Mutating a nanobody against a mixed-charge patch on a plant serine aminopeptidase

The chemical problem here is a surface where acidic and basic side chains sit close together, beside a short loop with exposed backbone. A charge that suits one spot can be repelled a few residues away. The target is a Serine aminopeptidase S33 domain-containing protein from Mesangiospermae, possibly one domain of it, and the binder is a nanobody. Every structure and binding effect below was computed; nothing was measured, so whether any of these designs binds is unknown.

Target sequence: MAQGSEIIKYEEEFIQNSRGLKLFTCRWIPANQDPKALIFLCHGYAMECSISMKGTGIQLAKAGYAVYGIDLEGHGKSSGLQGYIPSFENIVNDCDEHFTNICERNENEKKKRFIFGESMGGALVLLLHRKKPTYWDGAILVAPMCKV

Starting nanobody, the first "current lead": QVQLVESGGGVVQTGDSLMLSCTVSGHNIRTYPMGWFRQTPRKQREFVAAITGIYGKTIYGNSVKGRFTVSRDNAKNMVYLRMNSLKPEDTAVYFCAVFAGPPRGDVSAEDVLYWGQGTQVTVSS

Co-folded model of the target and the binder:
């Protein structure tokens, strides 16, 4: 009876961070399959999650991972001046709060947790690891900024 | 730098209740799991209780389940341990801990990022 054609569910949501800013989020979830693990995407400077990382999100979801993205302050559909990051610590904290919120949901309690970063997003990945050294089961870095 | 300061320890009688508090300074604990370990002479630190940062989910060691309650106040940067129906076997130094990893079913001291100095709890017969 089921269609059987949809293998990925794409969803968007705005959240409010601890500073009262509205941040855009997105996700690619395997349809009708319990995800193997969670992957959290950190996009690069002048990028955003839903367009720049769409190909990555789709391919990882096809491989059975639940993939979560966020538009950083000053990027995409999130609050702030486009291209302006007044505090790198604030965007690290925004990612930490959002990603931790997802990890603590009942359905995710026992799932492994991976952080994925491209360019500037690679620096975010390294800082998230530094912030909570044993919270993340692994990291994927694509063309990362080499100096931290 | 980051400091964890326990308070509320002391000498009590079997069957009494006691509340331990831990204040964290130099660090915001909102997204960090927090918890308690205890140690008696000649033994490894024993896991007592942990609580997650955002949803406040709790996990307890088998020897204290049903008698102890862990809680937190993120606005005050504090974690608490309420100990009811105390037994002589609960006598130990109690340590507050900030975890760098998830407080799953096999909570380990290896996941502890910061330790407190400890507070003595002594339960008389």
């Amino acid at each position: 009876m089921a269609q059987g054609s949809e293998i990925i569910k794409y969803e968007e949501e705005f959240i409010q961070n601890s500073r009262g800013l509205k941040l855009f989020t997105c996700r690619w979830i395997p349809a009708n399959q319990d995800p193997k693990a969670l992957i959290f995407l950190c996009h690069g400077y002048a990028m955003e999650c839903s367009i720049s990382m769409k190909g990555t999100g789709i391919q990882l979801a096809k491989a059975g991972y639940a993939v979560y993205g966020i538009d950083l302050e000053g990027h995409g559909k999130s609050s702030g001046l486009q291209g302006y990051i007044p505090s790198f610590e604030n965007i690290v904290n925004d990612c930490d709060e959002h990603f931790t919120n997802i990890c603590e949901r009942n359905e995710n309690e026992k799932k492994k947790r991976f952080i994925f970063g491209e360019s500037m997003g690679g620096a975010l990945v390294l800082l998230l690891h530094r912030k909570k050294p044993t919270y993340w089961d692994g990291a994927i870095l694509v063309a990362p900024m080499c100096k931290v | 730098q980051v400091q964890l300061v326990e308070s509320g320890g002391g000498v009590v009688q079997t069957g009494d209740s006691l509340m331990l508090s831990c204040t964290v300074s130099g660090h915001n604990i909102r997204t960090y799991p927090m918890g308690w370990f205890r140690q008696t002479p000649r033994k490894q630190r024993e896991f007592v209780a942990a609580i997650t940062g955002i949803y406040g989910k709790t996990i307890y060691g088998n020897s204290v389940k049903g008698r102890f309650t862990v809680s937190r106040d993120n606005a005050k940067n504090m974690v608490y341990l309420r100990m009811n129906s105390l037994k002589p076997e609960d006598t130990a130094v109690y340590f507050c801990a900030v975890f760098a990893g998830p407080p799953r079913g096999d909570v380990s001291a290896e996941d502890v990022l910061y330790w407190g100095q400890g507070t003595q709890v002594t339960v008389s017969s």

Numbering runs sequentially along each chain, not by an antibody scheme. On the target, Asp96, Glu97, Glu104 and Glu109 supply negative charge, while Arg113, Lys131 and Lys132 supply positive charge. The loop at Pro133, Thr134 and Tyr135 adds backbone for hydrogen bonding. In the starting model, the binder's CDR1 lay near Asp96, Glu97 and the two lysines, CDR2 ran along Asn101 and Glu104, and CDR3 met the loop and Arg113.

1. With p.Thr31Arg (CDR1) and p.Leu113Ile (CDR3) in place, the binder was predicted to underperform the current lead by a wide margin. Thr31 had hydrogen-bonded to target Asp96 and Lys132 and packed against Asp96, Glu97 and Thr100, while Leu113 had rested on Pro133. The mutant gave no reliable pose, so its new contacts can't be read. Arginine could attract the acids, but its bulk and its charge beside Lys132 may have been a poor swap for a small, neutral threonine.

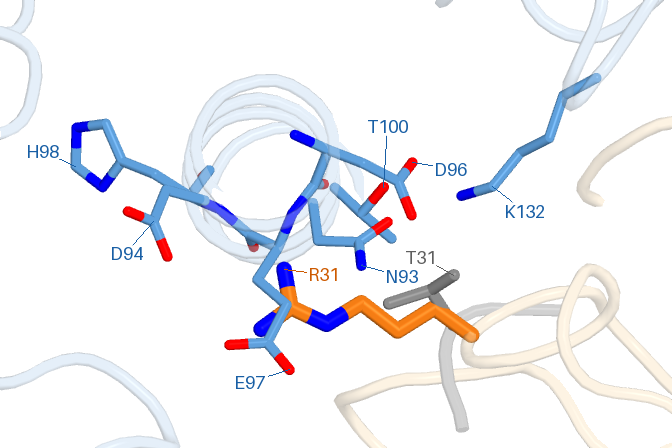
Close-up of p.Thr31Arg laid onto the earlier pose, with the old side chain in gray, the new one in orange and target residues including Asp96, Glu97, Thr100 and Lys132 in blue. In every panel, a dashed line is a polar contact in that particular model; the text goes by what most predictions agree on, which may be fewer bonds.

2. Were p.Tyr32His (CDR1) and p.Ala100Pro (CDR3) made, recognition of the target was predicted to deteriorate severely. The Tyr32 side chain had hydrogen-bonded to the backbone of target Lys131 and packed on Lys131 and Lys132. Ala100 had paired backbone to backbone with Thr134 and Tyr135. The model could not place this mutant dependably. Proline lacks the backbone N-H that other residues offer, which may have hurt, but the pair can't be separated here.

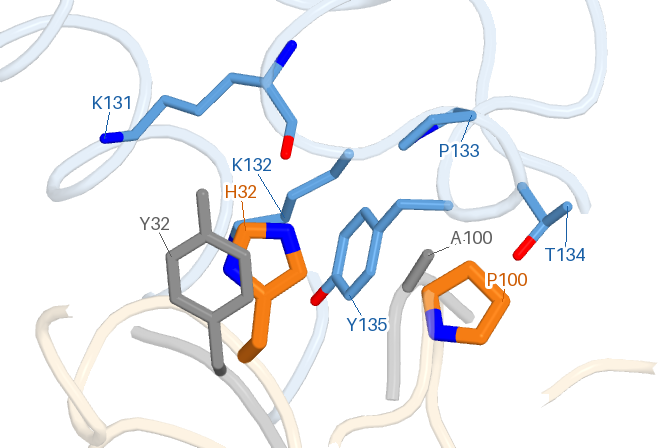
Close-up of p.Tyr32His and p.Ala100Pro laid onto the earlier pose, with target Lys131, Lys132, Pro133, Thr134 and Tyr135.

3. With p.Arg104Lys and p.Asp111Glu (both CDR3) in place, the target was predicted to be engaged far worse than by the current lead. Arg104 had sat close to target Arg113, a like charge, and Asp111 had only a marginal contact with Thr134. Both mutations kept the charge and changed the side chain's size and shape. With no trustworthy pose for the mutant, the old contacts don't explain so large a predicted loss.

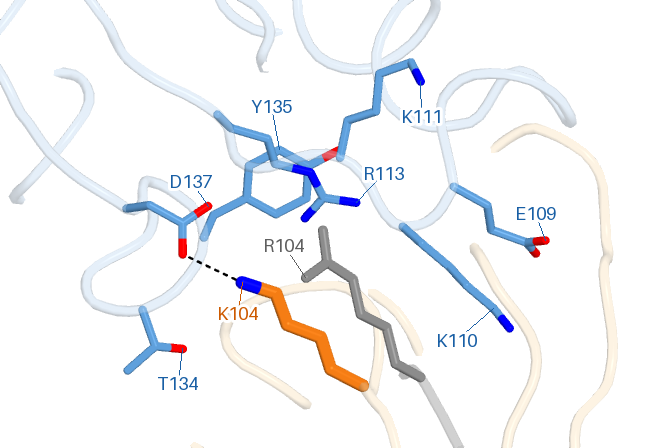
Close-up of p.Arg104Lys, with target residues including Glu109, Lys111, Arg113 and Asp137.

4. It was the p.Ala100Glu and p.Arg104Glu mutant (both CDR3) whose binding was assessed next, and that binding was predicted to be far weaker than that of the current lead. Ala100 had held the Thr134 and Tyr135 backbone; Arg104 had faced Arg113. On charge alone, a glutamate near Arg113 might look attractive, yet the mutant had no dependable pose. The contacts don't say why, or which mutation mattered more.

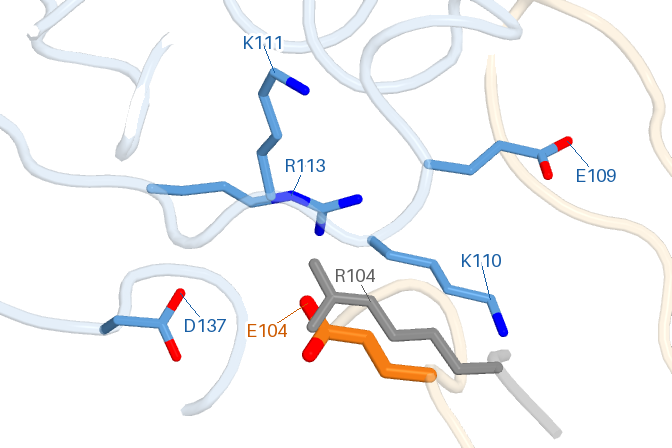
Close-up of p.Arg104Glu laid onto the earlier pose, with target residues including Glu109, Lys111, Arg113 and Asp137.

5. With p.Tyr32Arg (CDR1), p.Gly53Ile (CDR2) and p.Ala100Ser (CDR3) in place, the binder was predicted to fall far short of the current lead. Tyr32 had worked against Lys131 and Lys132, the Gly53 backbone had hydrogen-bonded to target Glu104, and Ala100 had bonded to the loop. No new contacts could be read with any confidence. One plausible contributor is Arg32, which would bring positive charge towards two lysines.

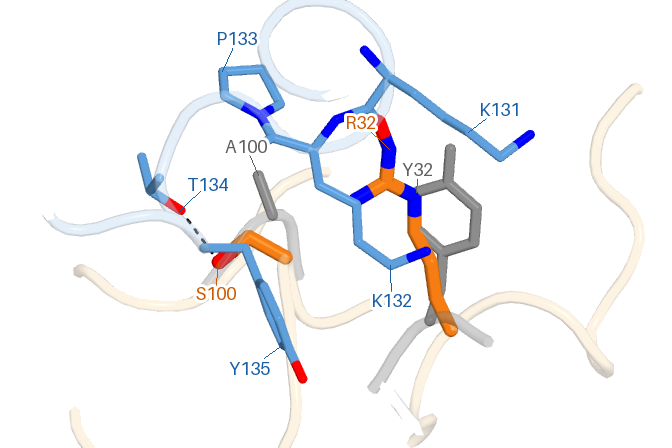
Close-up of p.Tyr32Arg and p.Ala100Ser, with target Lys131, Lys132, Pro133, Thr134 and Tyr135.

6. Were p.Tyr32His (CDR1) made by itself, recognition of the target was predicted to deteriorate severely. This mutant isolates the position: Tyr32 had hydrogen-bonded to the Lys131 backbone and packed on both lysines. Histidine is smaller and less able to cover them, which may be why the model lost a reliable pose.

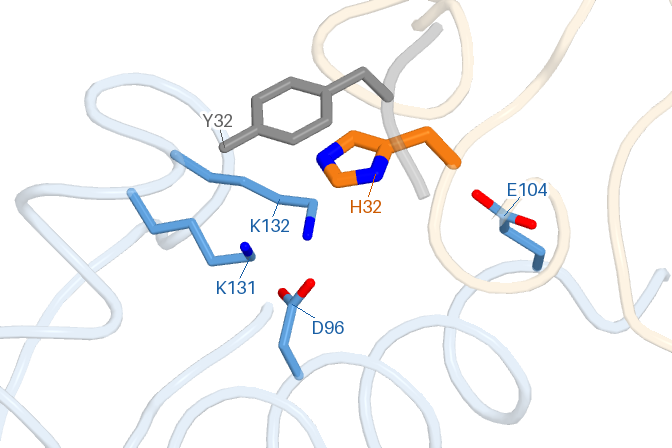
Close-up of p.Tyr32His, with target Asp96, Glu104, Lys131 and Lys132.

7. With p.Arg30Asn (CDR1) and p.Arg104Ile (CDR3) in place, the target was predicted to be engaged far worse than by the current lead. Arg30 had formed a salt bridge with target Glu97, and Arg104 had sat near Arg113. The mutant's pose was too uncertain to interpret. Neutral asparagine can't replace that salt bridge, a likely part of the loss, though the isoleucine may share the blame.

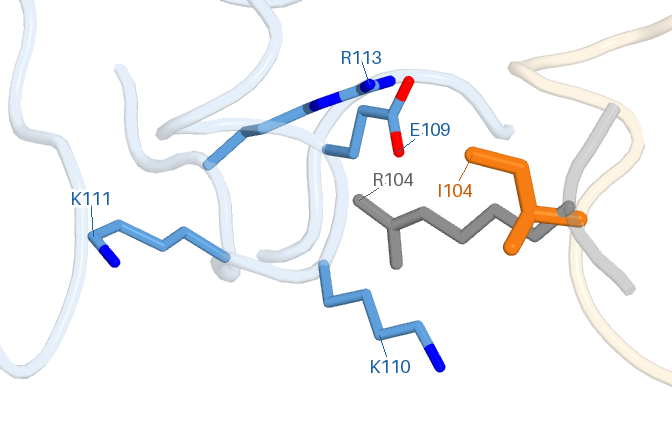
Close-up of p.Arg104Ile laid onto the earlier pose, with target Glu109, Lys110, Lys111 and Arg113.

8. It was the p.Thr31Asp (CDR1) and p.Ala100Gly (CDR3) mutant that was assessed here, and its binding was predicted to be far weaker than that of the current lead. Thr31 had touched Asp96 and Glu97 as well as Lys132, and Ala100 had bonded through its backbone to Thr134 and Tyr135. Again, no pose could be trusted. Aspartate would set a negative charge beside two acids, so repulsion is a reasonable suspicion.

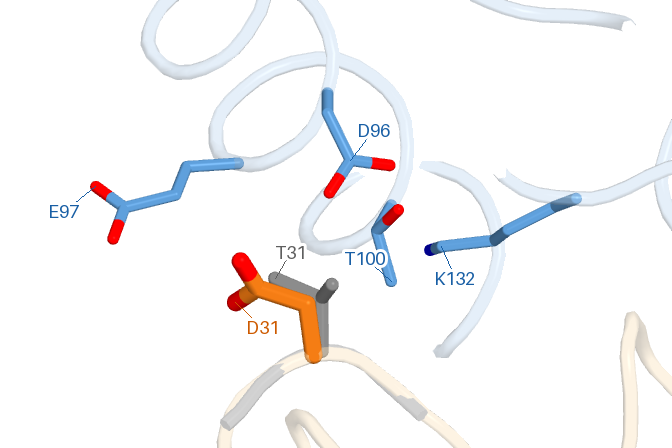
Close-up of p.Thr31Asp laid onto the earlier pose, with target Asp96, Glu97, Thr100 and Lys132.

9. With p.Ala100Pro (CDR3) as the only mutation, the binder was predicted to roughly match the current lead, which stayed unchanged. Ala100's backbone bonds to Thr134 and Tyr135 disappeared, as did Gly101's to Thr134. In exchange, Pro100 packed on Lys132, the Tyr55 side chain reached the Asn101 backbone, and Pro102 moved from Arg113 to Glu104. The new packing may have offset the lost hydrogen bonds.

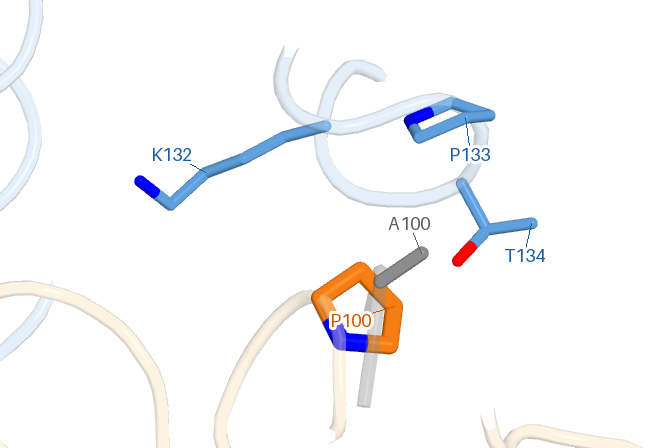
Close-up of p.Ala100Pro, with target Lys132, Pro133 and Thr134.

10. Were p.Gly53Val and p.Tyr55Gly (both CDR2) made, recognition of the target was predicted to deteriorate. Val53 packed on Thr100 and Glu104, but Gly53's backbone bond to Glu104 was gone. Tyr55 had hydrogen-bonded to Asn101 and packed on Asn101, Glu104 and Arg105; Gly55 made no steady contact. Glycine has no side chain to do that work, which probably accounts for part of the loss.

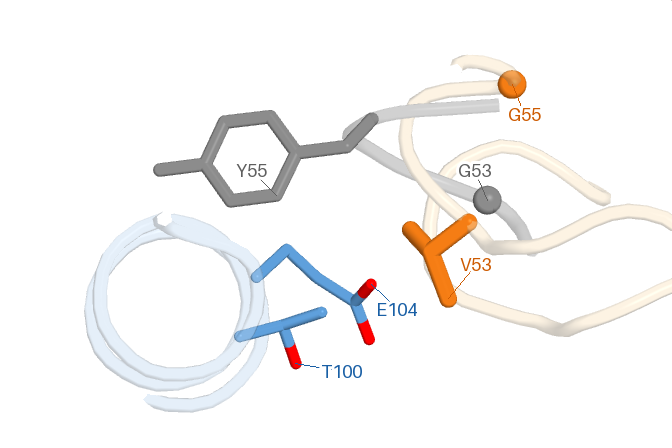
Close-up of p.Gly53Val and p.Tyr55Gly, with the old binder laid onto the new pose and target Thr100 and Glu104 drawn.

11. With p.Tyr32His (CDR1), p.Gly56Gln (CDR2) and p.Ala100Pro (CDR3) in place, the target was predicted to be engaged better than by the current lead, so this mutant became the new lead. His32 kept packing on Lys132 but lost the hydrogen bond to Lys131. Pro100 had only slight contact with the loop, and residue 56 had no steady contact before or after. The same His32 and Pro100 pair without Gln56 had fared far worse, so Gln56 made the difference in this setting. The contacts don't show how.

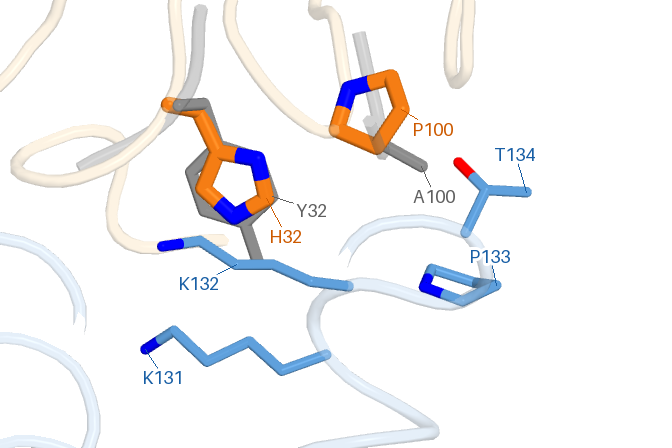
Close-up of p.Tyr32His and p.Ala100Pro, with target Lys131, Lys132, Pro133 and Thr134.

12. It was the p.Pro100Glu and p.Arg104Ile mutant (both CDR3) whose binding was assessed on this new lead, and that binding was predicted to be far weaker. Pro100 had contributed little, but Arg104 now formed a salt bridge with target Asp137 while still lying near Arg113. The mutant's own pose was unreliable. Isoleucine can't form a salt bridge, a likely cost, although Glu100 came with it.

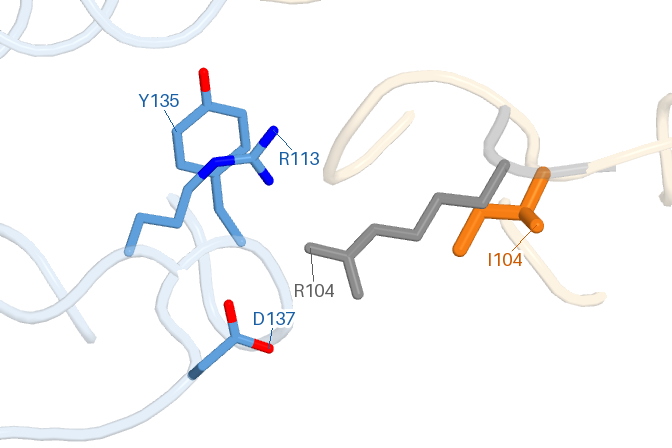
Close-up of p.Arg104Ile laid onto the earlier pose, with target Arg113, Tyr135 and Asp137.

13. With p.Phe99Thr (CDR3) in place, the binder was predicted to outperform the current lead, and the mutation was carried forward. Residue 99 made no steady target contact in either form, so any benefit was indirect. Elsewhere, Pro33 packed on Tyr135 and Thr52 hydrogen-bonded to Glu104, while Thr31 lost a bond to Lys132 and Tyr55 one to the Asn101 backbone. The smaller, more polar side chain may have let the binder resettle.

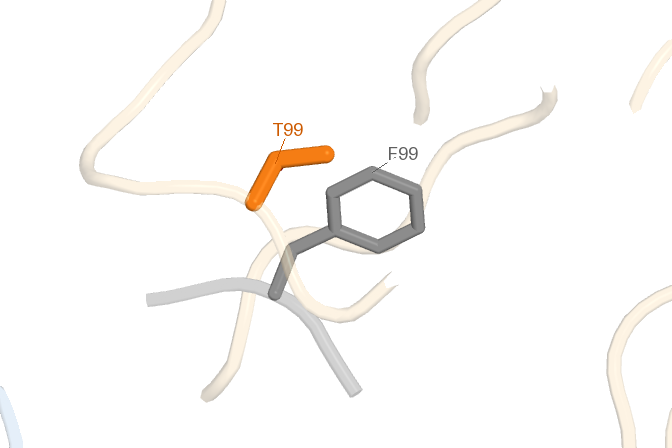
Close-up of p.Phe99Thr, where no target residue is close enough to be drawn.

14. Were p.His32Tyr (CDR1) and p.Leu113Gln (CDR3) made, recognition of the target was predicted to improve, and this mutant became the current lead. Tyr32 regained its side-chain bond to the Lys131 backbone and still packed on Lys132. Gln113 kept Leu113's packing on Pro133 and added a bond to the same backbone. Both new side chains are polar enough to hydrogen-bond there, a likely reason for the gain, but their shares can't be separated.

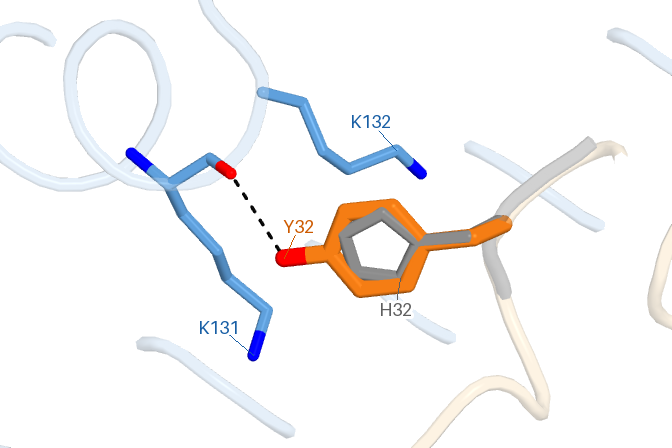
Close-up of p.His32Tyr, with target Lys131 and Lys132.

15. With p.Tyr55His (CDR2) and p.Pro100Thr (CDR3) in place, the target was predicted to be engaged better than by the current lead, and both mutations were kept. His55 held on to Asn101 and Glu104 and added a bond to the Asn101 backbone. Pro100 had packed on Thr134; Thr100 bonded to Thr134 through both side chain and backbone, and paired with the Tyr135 backbone. Threonine offers a hydroxyl and a backbone N-H that proline lacks, which fits the gain, though His55 may have helped.

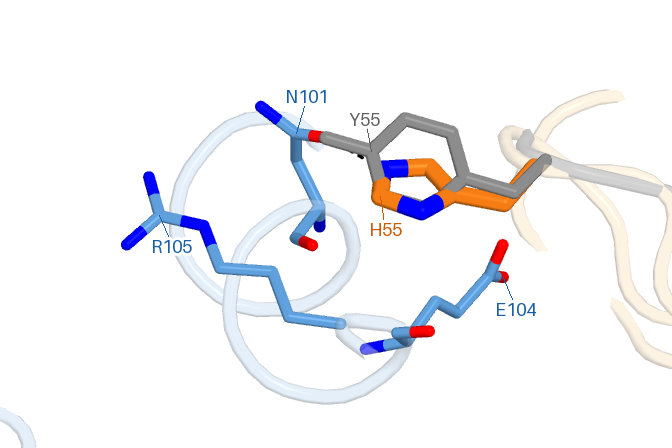
Close-up of p.Tyr55His, with target Asn101, Glu104 and Arg105.

That mutant is the overall best, predicted to bind far better than the starting design. It differs from the start by His55, Gln56, Thr99, Thr100 and Gln113.

Final sequence: QVQLVESGGGVVQTGDSLMLSCTVSGHNIRTYPMGWFRQTPRKQREFVAAITGIHQKTIYGNSVKGRFTVSRDNAKNMVYLRMNSLKPEDTAVYFCAVTTGPPRGDVSAEDVQYWGQGTQVTVSS

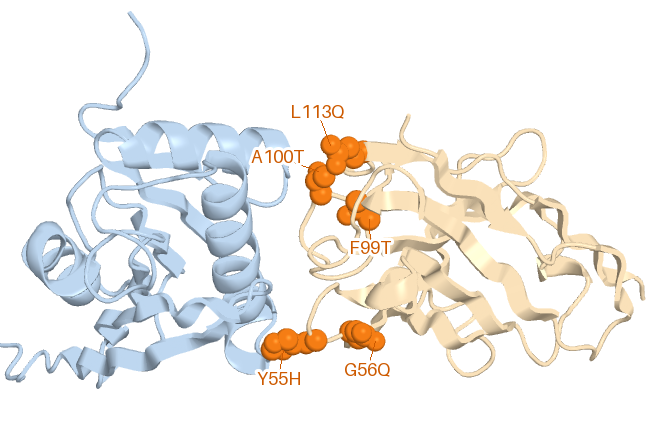
The whole final complex, with the target in pale blue, the binder in pale orange and the side chains that differ from the start as orange spheres.

So what does this target want from a binder? In CDR1, the predictions favor a positive residue at 30 to pair with Glu97, a small neutral one such as threonine at 31, and tyrosine at 32. Both charged replacements at 31 failed, though each had a partner mutation. His32 failed alone and was tolerated only alongside Gln56 and Pro100.

In CDR2, they favor leaving Gly53 alone, so that its backbone can reach Glu104, and keeping a hydrogen-bonding aromatic, tyrosine or histidine, at 55. Lys57, bonded to Glu104 and Asn106 in the final model, was never tested. Gln56 is worth keeping, even though its benefit is unexplained.

In CDR3, threonine suits 100, where it bonds with the Thr134 and Tyr135 loop. Proline there was neutral alone, while glutamate, serine and glycine appeared only in failed combinations. Arginine looks best at 104, where it reaches Asp137 and the Lys111 backbone; lysine, glutamate and isoleucine all failed, but never alone. Thr99 helped without touching the target, and Gln113 came with a gain it shared with Tyr32.

What to avoid, on these predictions, is extra positive charge facing Lys131 and Lys132, negative charge beside Asp96 and Glu97, and the loss of side chains that already hydrogen-bond across the interface.